Target, acyl-coenzyme A thioesterase PaaI: MEDLIRFFKKDRFAVHSGIELLEAAPGYAKARMEIKENHLNALGAVQGGAIFTLADLAFAAASNAYGIAAVGINSNISFVKAATKGTLTAEAKETSINPKIATYTVNITDDEGDLIAIFMGMVYRKKFTLNFSEA

Starting design, an 88-residue helical minibinder: QTAAEYLMEYFGVSTEQDASLRAFDYLKQAQHSPSFNRWFDEFMRERYGGGSNGVFSQEEAEKKVDKESPQEFKFSLAEYVIRKELQQ

Folding the sequences together gives this model.
């Protein structure tokens, strides 16, 4: 888990966006993003792109936690409710897996537990293993 | 015919966005077929083969996948698997 968290700190866009990876294990991840002014669109709601970035990081962490390189080949997001303040939490869960591909659902919720968005993603799983530690 | 056009026809949808959603669901289910892993390996060899000296290299194939559009990869894979299932 520590090696995965360190690895994902290399995602400079996610780090700049204030996204923190809280938990990561094979098939599961949790991340959060405190809403800041630079996340807001002109109407004062969190931009869909920021929500997507949060979900995508959780998806990547859950899929790569096996130590096998997994690359996203499809992502879809549905925006359910606008968010304006507080903290968004993304919880990624594996919905199917085989040696070649796997699928995930990421639920994004606000501080009250209301669903903000639903993300679905698919990865291609390479035969190559990831080295999260310093080699 | 592109893989996107094939899938739109196969699924009976009129947009690539709808085909993409259908391909996602299809592959999610198809991965449980006993033959899926073999078909996947055949797909990789057929589409990305031709490595150095004409010998298939998994590493070279995966590098080609990294340079390809993820949607083209998914659509082409889905088409391949659909065609293989129809031949059974």
């Amino acid at each position: 888990m520590e090696d995965l968290i360190r690895f994902f700190k290399k995602d400079r866009f996610a780090v700049h966006s204030g996204i923190e990876l809280l938990e990561a294990a094979p098939g599961y991840a949790k991340a959060r993003m405190e809403i800041k002014e630079n996340h807001l669109n002109a109407l004062g709601a969190v931009q869909g792109g920021a929500i997507f970035t949060l979900a995508d990081l959780a998806f990547a962490a859950a899929s790569n936690a096996y130590g096998i390189a997994a690359v996203g080949i499809n992502s879809n997001i549905s925006f359910v409710k606008a968010a304006t303040k507080g903290t968004l939490t993304a919880e990624a869960k594996e919905t199917s897996i085989n040696p070649k591909i796997a699928t995930y659902t990421v639920n994004i919720t606000d501080d009250e537990g209301d669903l903000i968005a639903i993300f679905m993603g698919m990865v291609y799983r390479k035969k190559f293993t990831l080295n999260f530690s310093e080699a | 015919q592109t893989a996107a056009e094939y899938l739109m026809e196969y699924f009976g949808v009129s947009t690539e966005q709808d085909a993409s959603l259908r391909a996602f669901d299809y592959l999610k289910q198809a991965q449980h077929s006993p033959s899926f892993n073999r078909w996947f390996d055949e797909f990789m060899r057929e589409r990305y083969g031709g490595g150095s000296n004409g010998v298939f290299s998994q590493e070279e194939a995966e590098k080609k996948v990294d340079k390809e559009s993820p949607q083209e990869f998914k659509f082409s894979l889905a088409e391949y698997v659909i065609r293989k299932e129809l031949q059974q």

The site on PaaI is a face of β-strands bearing Ile73, Asn74, Thr103, Met122 and Tyr124, bordered by loops that carry Asn98, Lys100, Lys126 and Lys127. In the starting design, binder helix 2 lays Phe24 and Leu27 against target Met122, helix 3 meets the Lys100 loop, helix 4 runs past Tyr124 and Lys126, and helix 5 covers target Ile73 and Asn74. Every structure and every verdict on binding here comes from prediction, not measurement. Each variant is compared with its parent, the best design up to that point.

Variant N37D has a predicted effect that is favorable for binding. Like the asparagine before it, binder Asp37 in helix 3 hydrogen-bonds to target Asn98 and rests against Lys100, and it now touches Pro99 too. A negative charge beside the lysine plausibly helps, although the hydrogen bonds of binder Gln31 also rearrange. This variant becomes the parent.

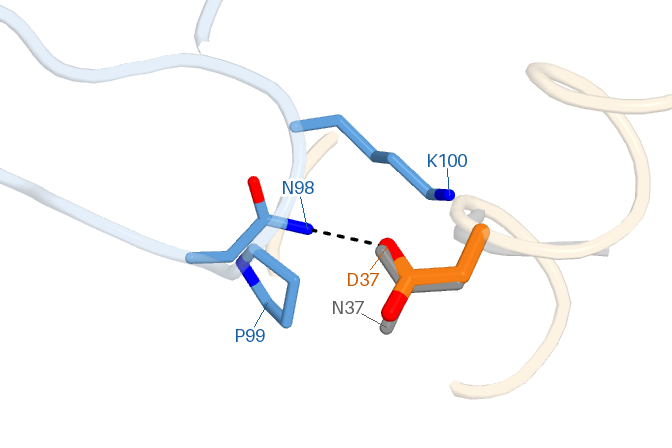
N37D beside target Asn98, Pro99 and Lys100, with the old side chain in gray, the new one in orange and target residues in blue. These views use one predicted model apiece and draw its polar contacts as dashes; a bond that most other predictions lack is treated as absent in the text.

Q31H with F40E is predicted to give a far poorer binder than the parent. Binder Gln31 hydrogen-bonds to target Ser96, Asn98 and the Ile101 backbone in the parent, while Phe40 lies against target Lys100 and Tyr124. The variant cannot be placed reliably, so its contacts are unknown. Burying a carboxylate in place of a ring may be costly, but the two mutations are not separated.

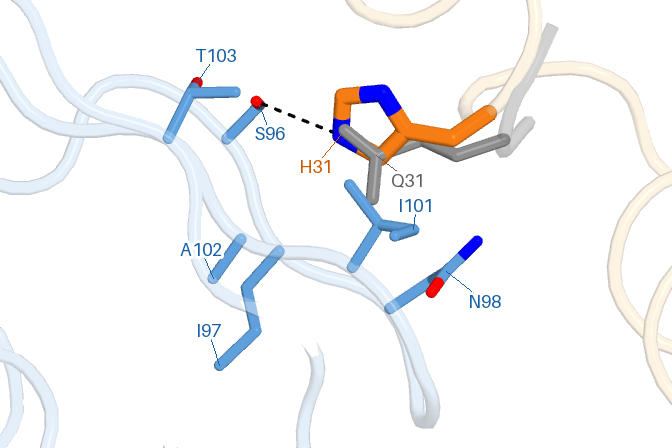
Q31H among target Ser96, Ile97, Asn98 and Ile101.

The predicted affinity conferred by F24I and M44Q trails that of the parent by a wide margin. Binder Phe24 spans target Asn74, Thr103, Met120, Gly121 and Met122, whereas Met44 only grazes target Tyr124. No dependable bound arrangement emerges for the variant. A likely reason is that a branched isoleucine cannot cover the patch over glycine as a flat ring does, though M44Q may contribute.

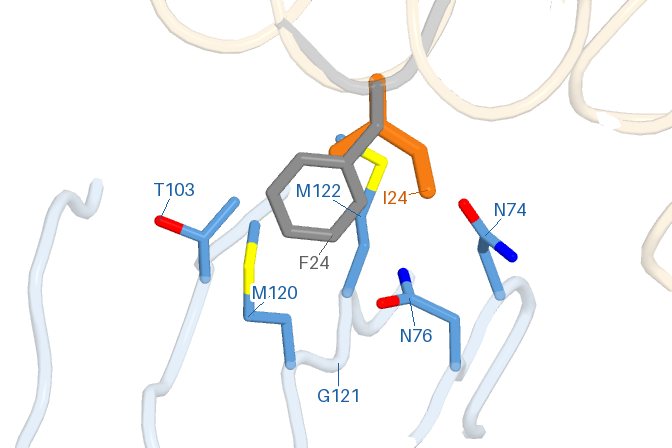
F24I superimposed on the parent's pose, with target Asn74, Thr103, Met120, Gly121 and Met122.

For S20D with K74F, the computed effect is strongly favorable for binding. Binder Asp20 hydrogen-bonds to target Asn74, which the parent's serine scarcely reaches. In helix 5, binder Phe74 gives up the lysine's hydrogen bond to that asparagine but keeps touching it and extends onto target Ile73 and Met122. The pair appears to preserve a polar partner while covering more nonpolar surface, and both mutations are carried forward.

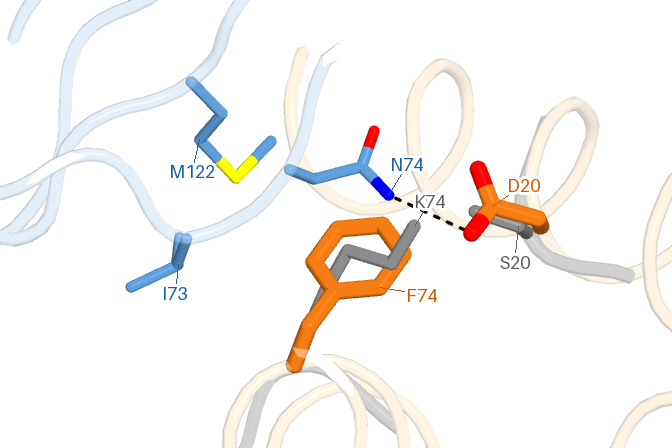
K74F and S20D with target Ile73, Asn74 and Met122.

With D41N and P70Q, the design is expected to be a poorer binder than the parent. The salt bridge from binder Asp41 to target Lys100 becomes a hydrogen bond. Binder Gln70 retains the proline's contact with target Ile73 and adds a hydrogen bond to the Gly72 backbone, which apparently does not repay the loss of charge or of proline's rigidity.

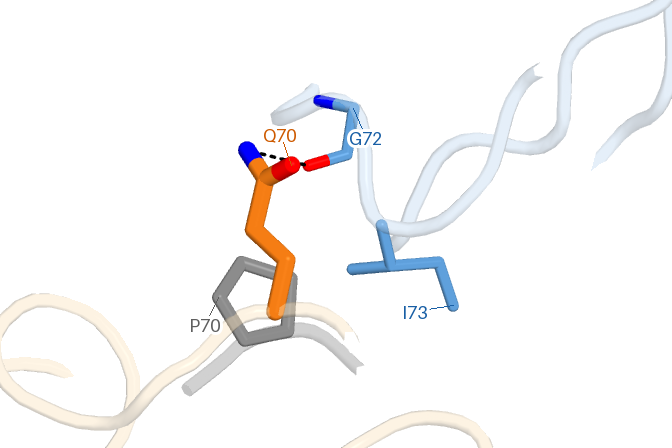
P70Q next to target Gly72 and Ile73.

The modelled affinity with D37N, E59S and L77D falls far below that of the parent, and the binding geometry becomes uncertain. The mutations remove the charge near target Lys100 and shorten binder Glu59, which touches target Phe128. Binder Leu77 has no lasting contact with PaaI, so any harm from aspartate there may come through the binder's own fold.

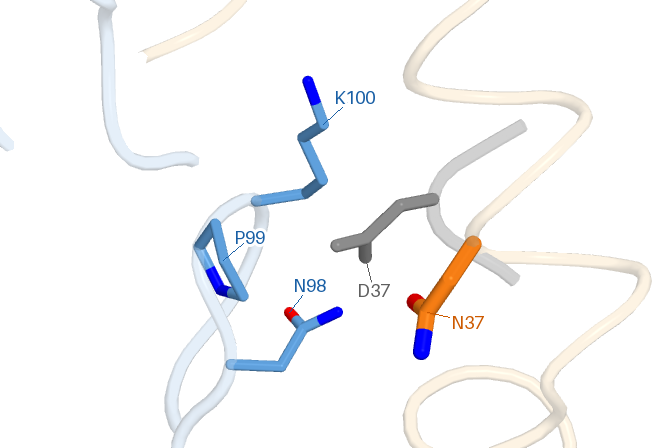
D37N overlaid on the parent's pose, near target Asn98, Pro99 and Lys100.

Variant I82V is predicted to be neutral for binding. Neither isoleucine nor valine at this helix 5 position steadily engages the target, consistent with the loss of a methyl group mattering little. The parent is retained.

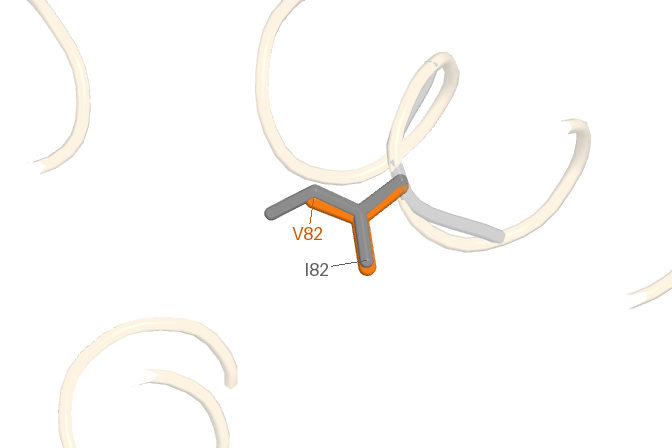
I82V in the binder, with no target residue near enough to be drawn.

K28A, E62D and F74L together are predicted to make a much poorer binder than the parent. Binder Ala28 only brushes target Thr103, on which the lysine rests. Binder Asp62 still hydrogen-bonds to target Tyr124 but loses the glutamate's contacts with the Lys127 backbone and Phe128, and binder Leu74 lets go of target Ile73 and Met122. All three side chains are smaller, and their lost reach may add up.

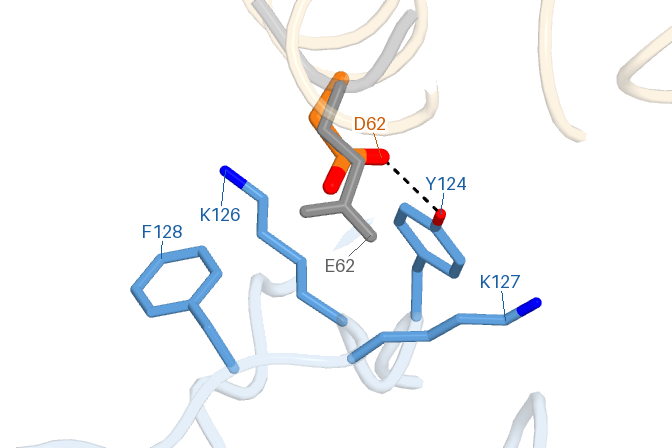
E62D with target Tyr124, Lys126, Lys127 and Phe128.

The computed affinity conferred by F24L, Q58M and E62D trails that of the parent. Of the broad target patch under binder Phe24, leucine retains only Met122. Binder Met58 stays against target Lys127 but lacks the glutamine's hydrogen bond to Tyr124, and Asp62 again falls short of the target Lys127 backbone. Any of these losses could account for the decline.

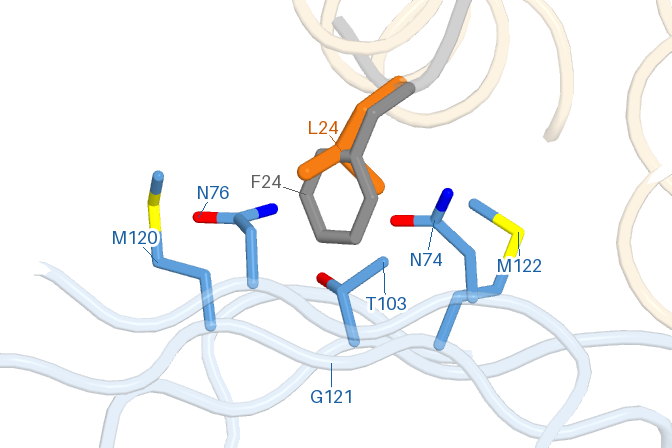
F24L over target Asn74, Thr103, Met120, Gly121 and Met122.

For F74L alone, the predicted effect is unfavorable for binding. Leucine touches target Asn74 but misses Ile73 and Met122, suggesting that the value of binder Phe74 lies in reaching these nonpolar side chains. The decline is smaller than when K28A and E62D accompany it, so one or both of those probably carry a cost too.

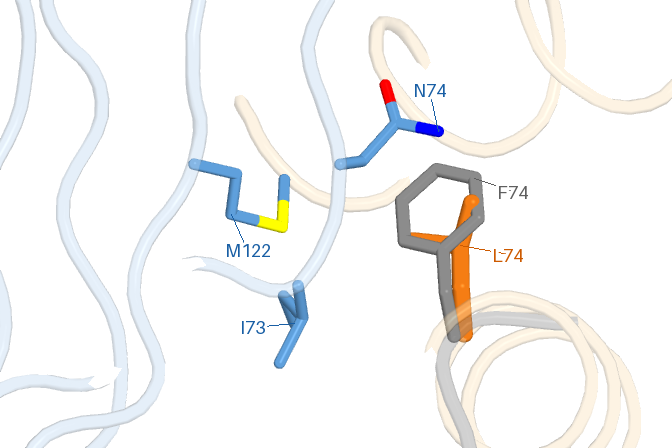
F74L facing target Ile73, Asn74 and Met122.

Q31M, M44F and I82V yield what is predicted to be a better binder than the parent. Binder Met31 loses the glutamine's side-chain hydrogen bonds but still lies along target Ser96, Ile97, Asn98 and Ile101, and its backbone bonds to Asn98. Binder His32 takes over the bond to target Ser96, and Asp37 trades its earlier contacts for a salt bridge to target Lys100. Binder Phe44 settles against target Tyr124, which methionine hardly reaches. Since I82V alone is neutral, the gain probably comes from Q31M, M44F or both. All three pass into the new parent.

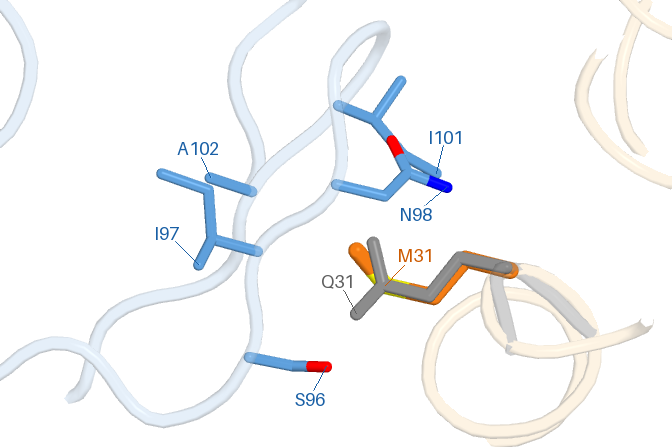
Q31M alongside target Ser96, Ile97, Asn98 and Ile101.

The expected affinity with K28Q and F73M roughly equals that of the parent. Binder Gln28 keeps the contact with target Thr103 and adds hydrogen bonds to it and Thr95. Binder Met73 holds the ring's contact with target Tyr124 but loses target Ile73. Gain and loss may cancel, or both may be small, and neither mutation is kept.

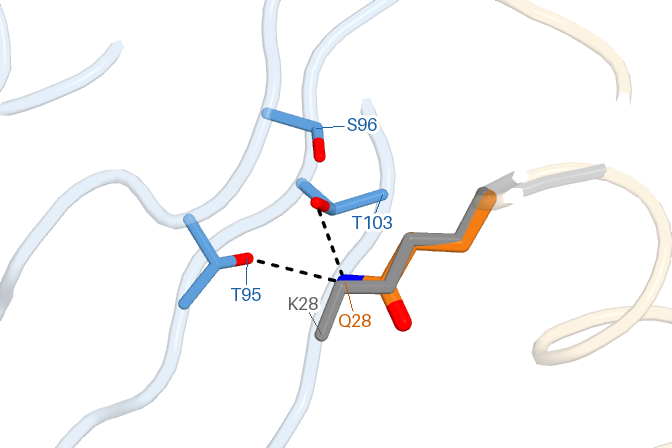
K28Q near target Thr95, Ser96 and Thr103.

The variant carrying M31Q, F36Q and P70L is computed to be strongly unfavorable for binding. Binder Gln31 regains a hydrogen bond to target Ser96 but leaves Ile97 and Ile101, and binder Gln36 loses the ring's hold on target Asn98 and Ile101. Binder Leu70, like proline, touches target Ile73. The whole binder shifts, and its Asp37 salt bridge breaks. Nonpolar packing around target Ile101 may therefore help to seat it.

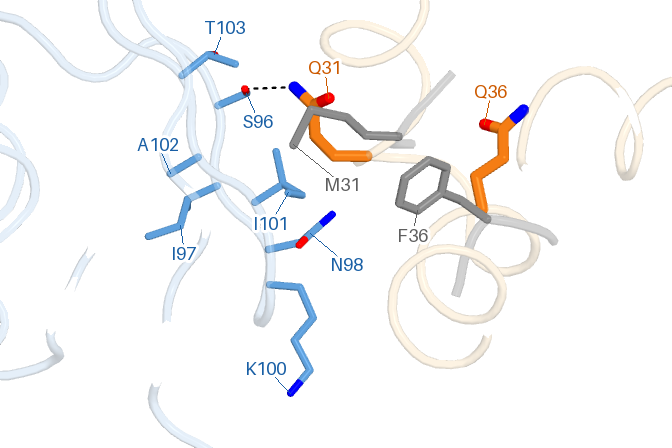
M31Q and F36Q with target Ser96, Ile97, Asn98, Lys100 and Ile101.

K28R, E62K and D66E are modelled as giving a poorer binder than the parent. Binder Arg28 preserves the contact with target Thr103, and Glu66 the salt bridge with target Lys126. Binder Lys62 loses the hydrogen bond to target Tyr124 and bonds instead to the backbone of Lys126 and Phe128. Charge reversal beside the target's lysines is the likeliest cause, and new contacts from helix 3 do not make up the difference.

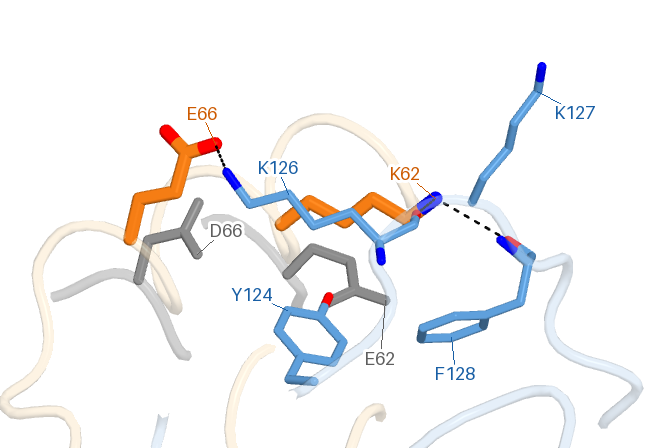
E62K and D66E beside target Tyr124, Lys126, Lys127 and Phe128.

The predicted affinity conferred by L27A, F36L and E62A lags far behind that of the parent. The mutations trim the binder at separate places: Leu27 on target Met122, Phe36 on target Asn98 and Ile101, and Glu62 on target Tyr124 and Lys126. No trustworthy complex is obtained, and the loss cannot be apportioned among them.

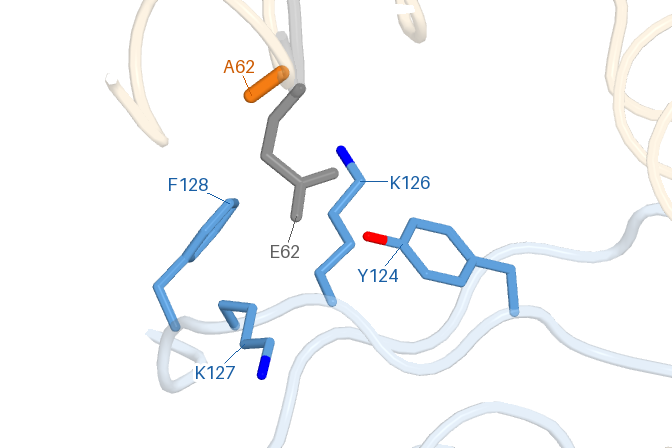
E62A placed on the parent's pose, with target Tyr124, Lys126, Lys127 and Phe128.

For F24Q, D37N and E62D, the modelled effect is unfavorable for binding. Binder Gln24 hydrogen-bonds to target Asn74 and Asn76 but abandons the ring's contacts with Thr103 and Met120 through Met122. Binder Asn37 touches target Pro99 and Lys100 without a salt bridge, while Asp62 keeps the contacts that glutamate makes in this parent. The new hydrogen bonds seem insufficient to replace the lost packing and charge.

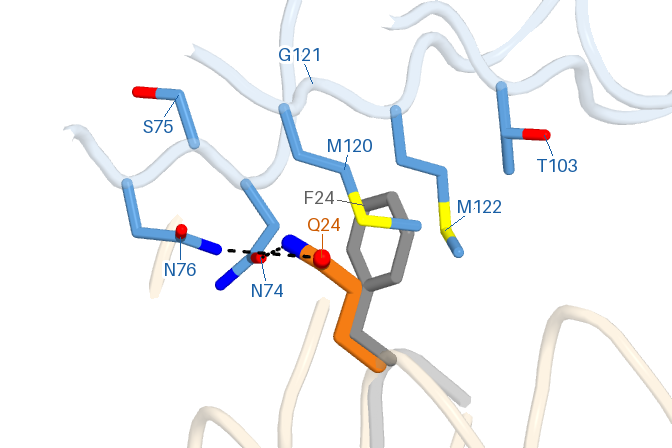
F24Q with target Asn74, Asn76, Thr103 and Met120 through Met122.

With A4K, N53D and Q58E, the binder is predicted to be on par with the parent. Binder positions 4 and 53 make no stable contact with PaaI before or after. Binder Glu58 adds a salt bridge to its existing contact with target Lys127, perhaps too exposed to water to yield much. The parent stays unchanged.

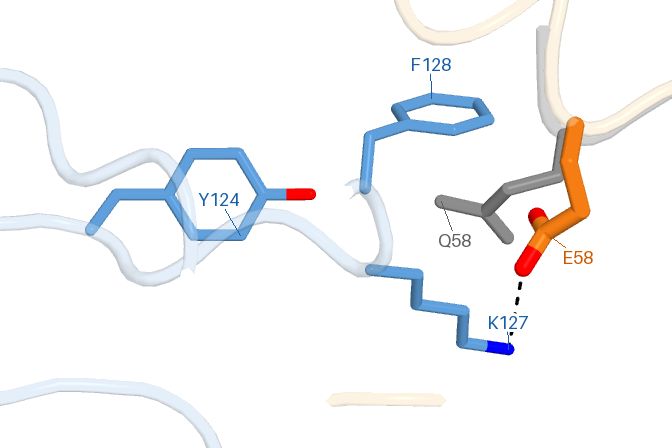
Q58E near target Tyr124, Lys127 and Phe128.

The computed affinity with E62W and F74S is far below that of the parent. Binder Trp62 keeps the hydrogen bond to target Tyr124 and the contact with Lys126, but has no negative charge. Binder Ser74 hydrogen-bonds to target Asn74 while losing Ile73 and Met122, the same contacts lost with F74L. The salt bridge from binder Asp37 also disappears, so several losses probably combine.

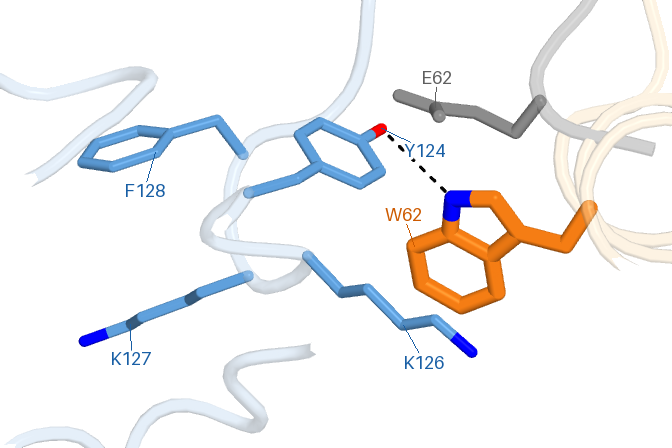
E62W against target Tyr124, Lys126, Lys127 and Phe128.

The best design overall is the parent established by Q31M, M44F and I82V, which also carries N37D, S20D and K74F. It is predicted to bind far better than the starting design, and its interface is modelled with confidence.

Final design: QTAAEYLMEYFGVSTEQDADLRAFDYLKQAMHSPSFDRWFDEFFRERYGGGSNGVFSQEEAEKKVDKESPQEFFFSLAEYVVRKELQQ

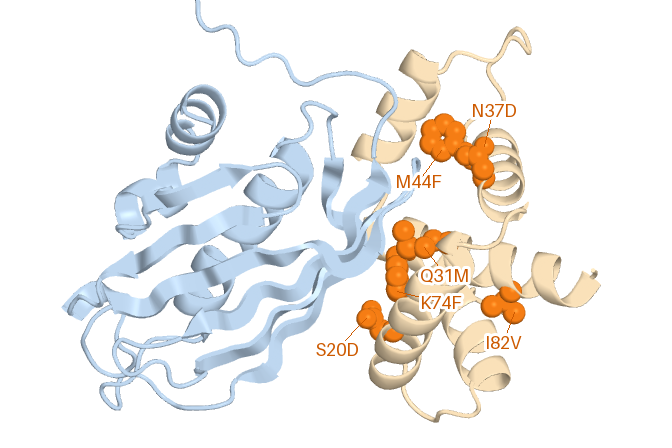
The final complex, with the target in pale blue, the binder in pale orange and side chains that differ from the start as orange spheres.

The predictions favor a binder that covers the PaaI strands with large nonpolar side chains. Phenylalanine is preferred at binder position 74, where it reaches target Ile73 and Met122 and is supported by a single-mutation comparison. It also appears best at position 24, over target Thr103 and Met120 through Met122, with binder Leu27 alongside. Binder Met31 and Phe36 cover target Asn98 and Ile101, while binder Phe40, Phe44 and Phe73 gather around target Tyr124. Apart from position 74, these preferences are inferred from combined mutations.

Around this core, the predictions favor acidic binder residues: Asp37 and Asp41 at target Lys100, Glu62 at target Tyr124 and Lys126, Asp66 at target Lys126, and Asp20 at target Asn74. Among these, only the benefit of Asp37 is shown in isolation. The changes to avoid are shrinking the rings at binder positions 24, 36 and 74, making those positions or position 40 polar, and removing or reversing negative charge near the target's lysines. Extra polar contacts at binder positions 28, 58 and 70 bring no net predicted gain in the combinations tried, and new hydrogen bonds do not appear to compensate for lost aromatic packing at positions 24 and 74.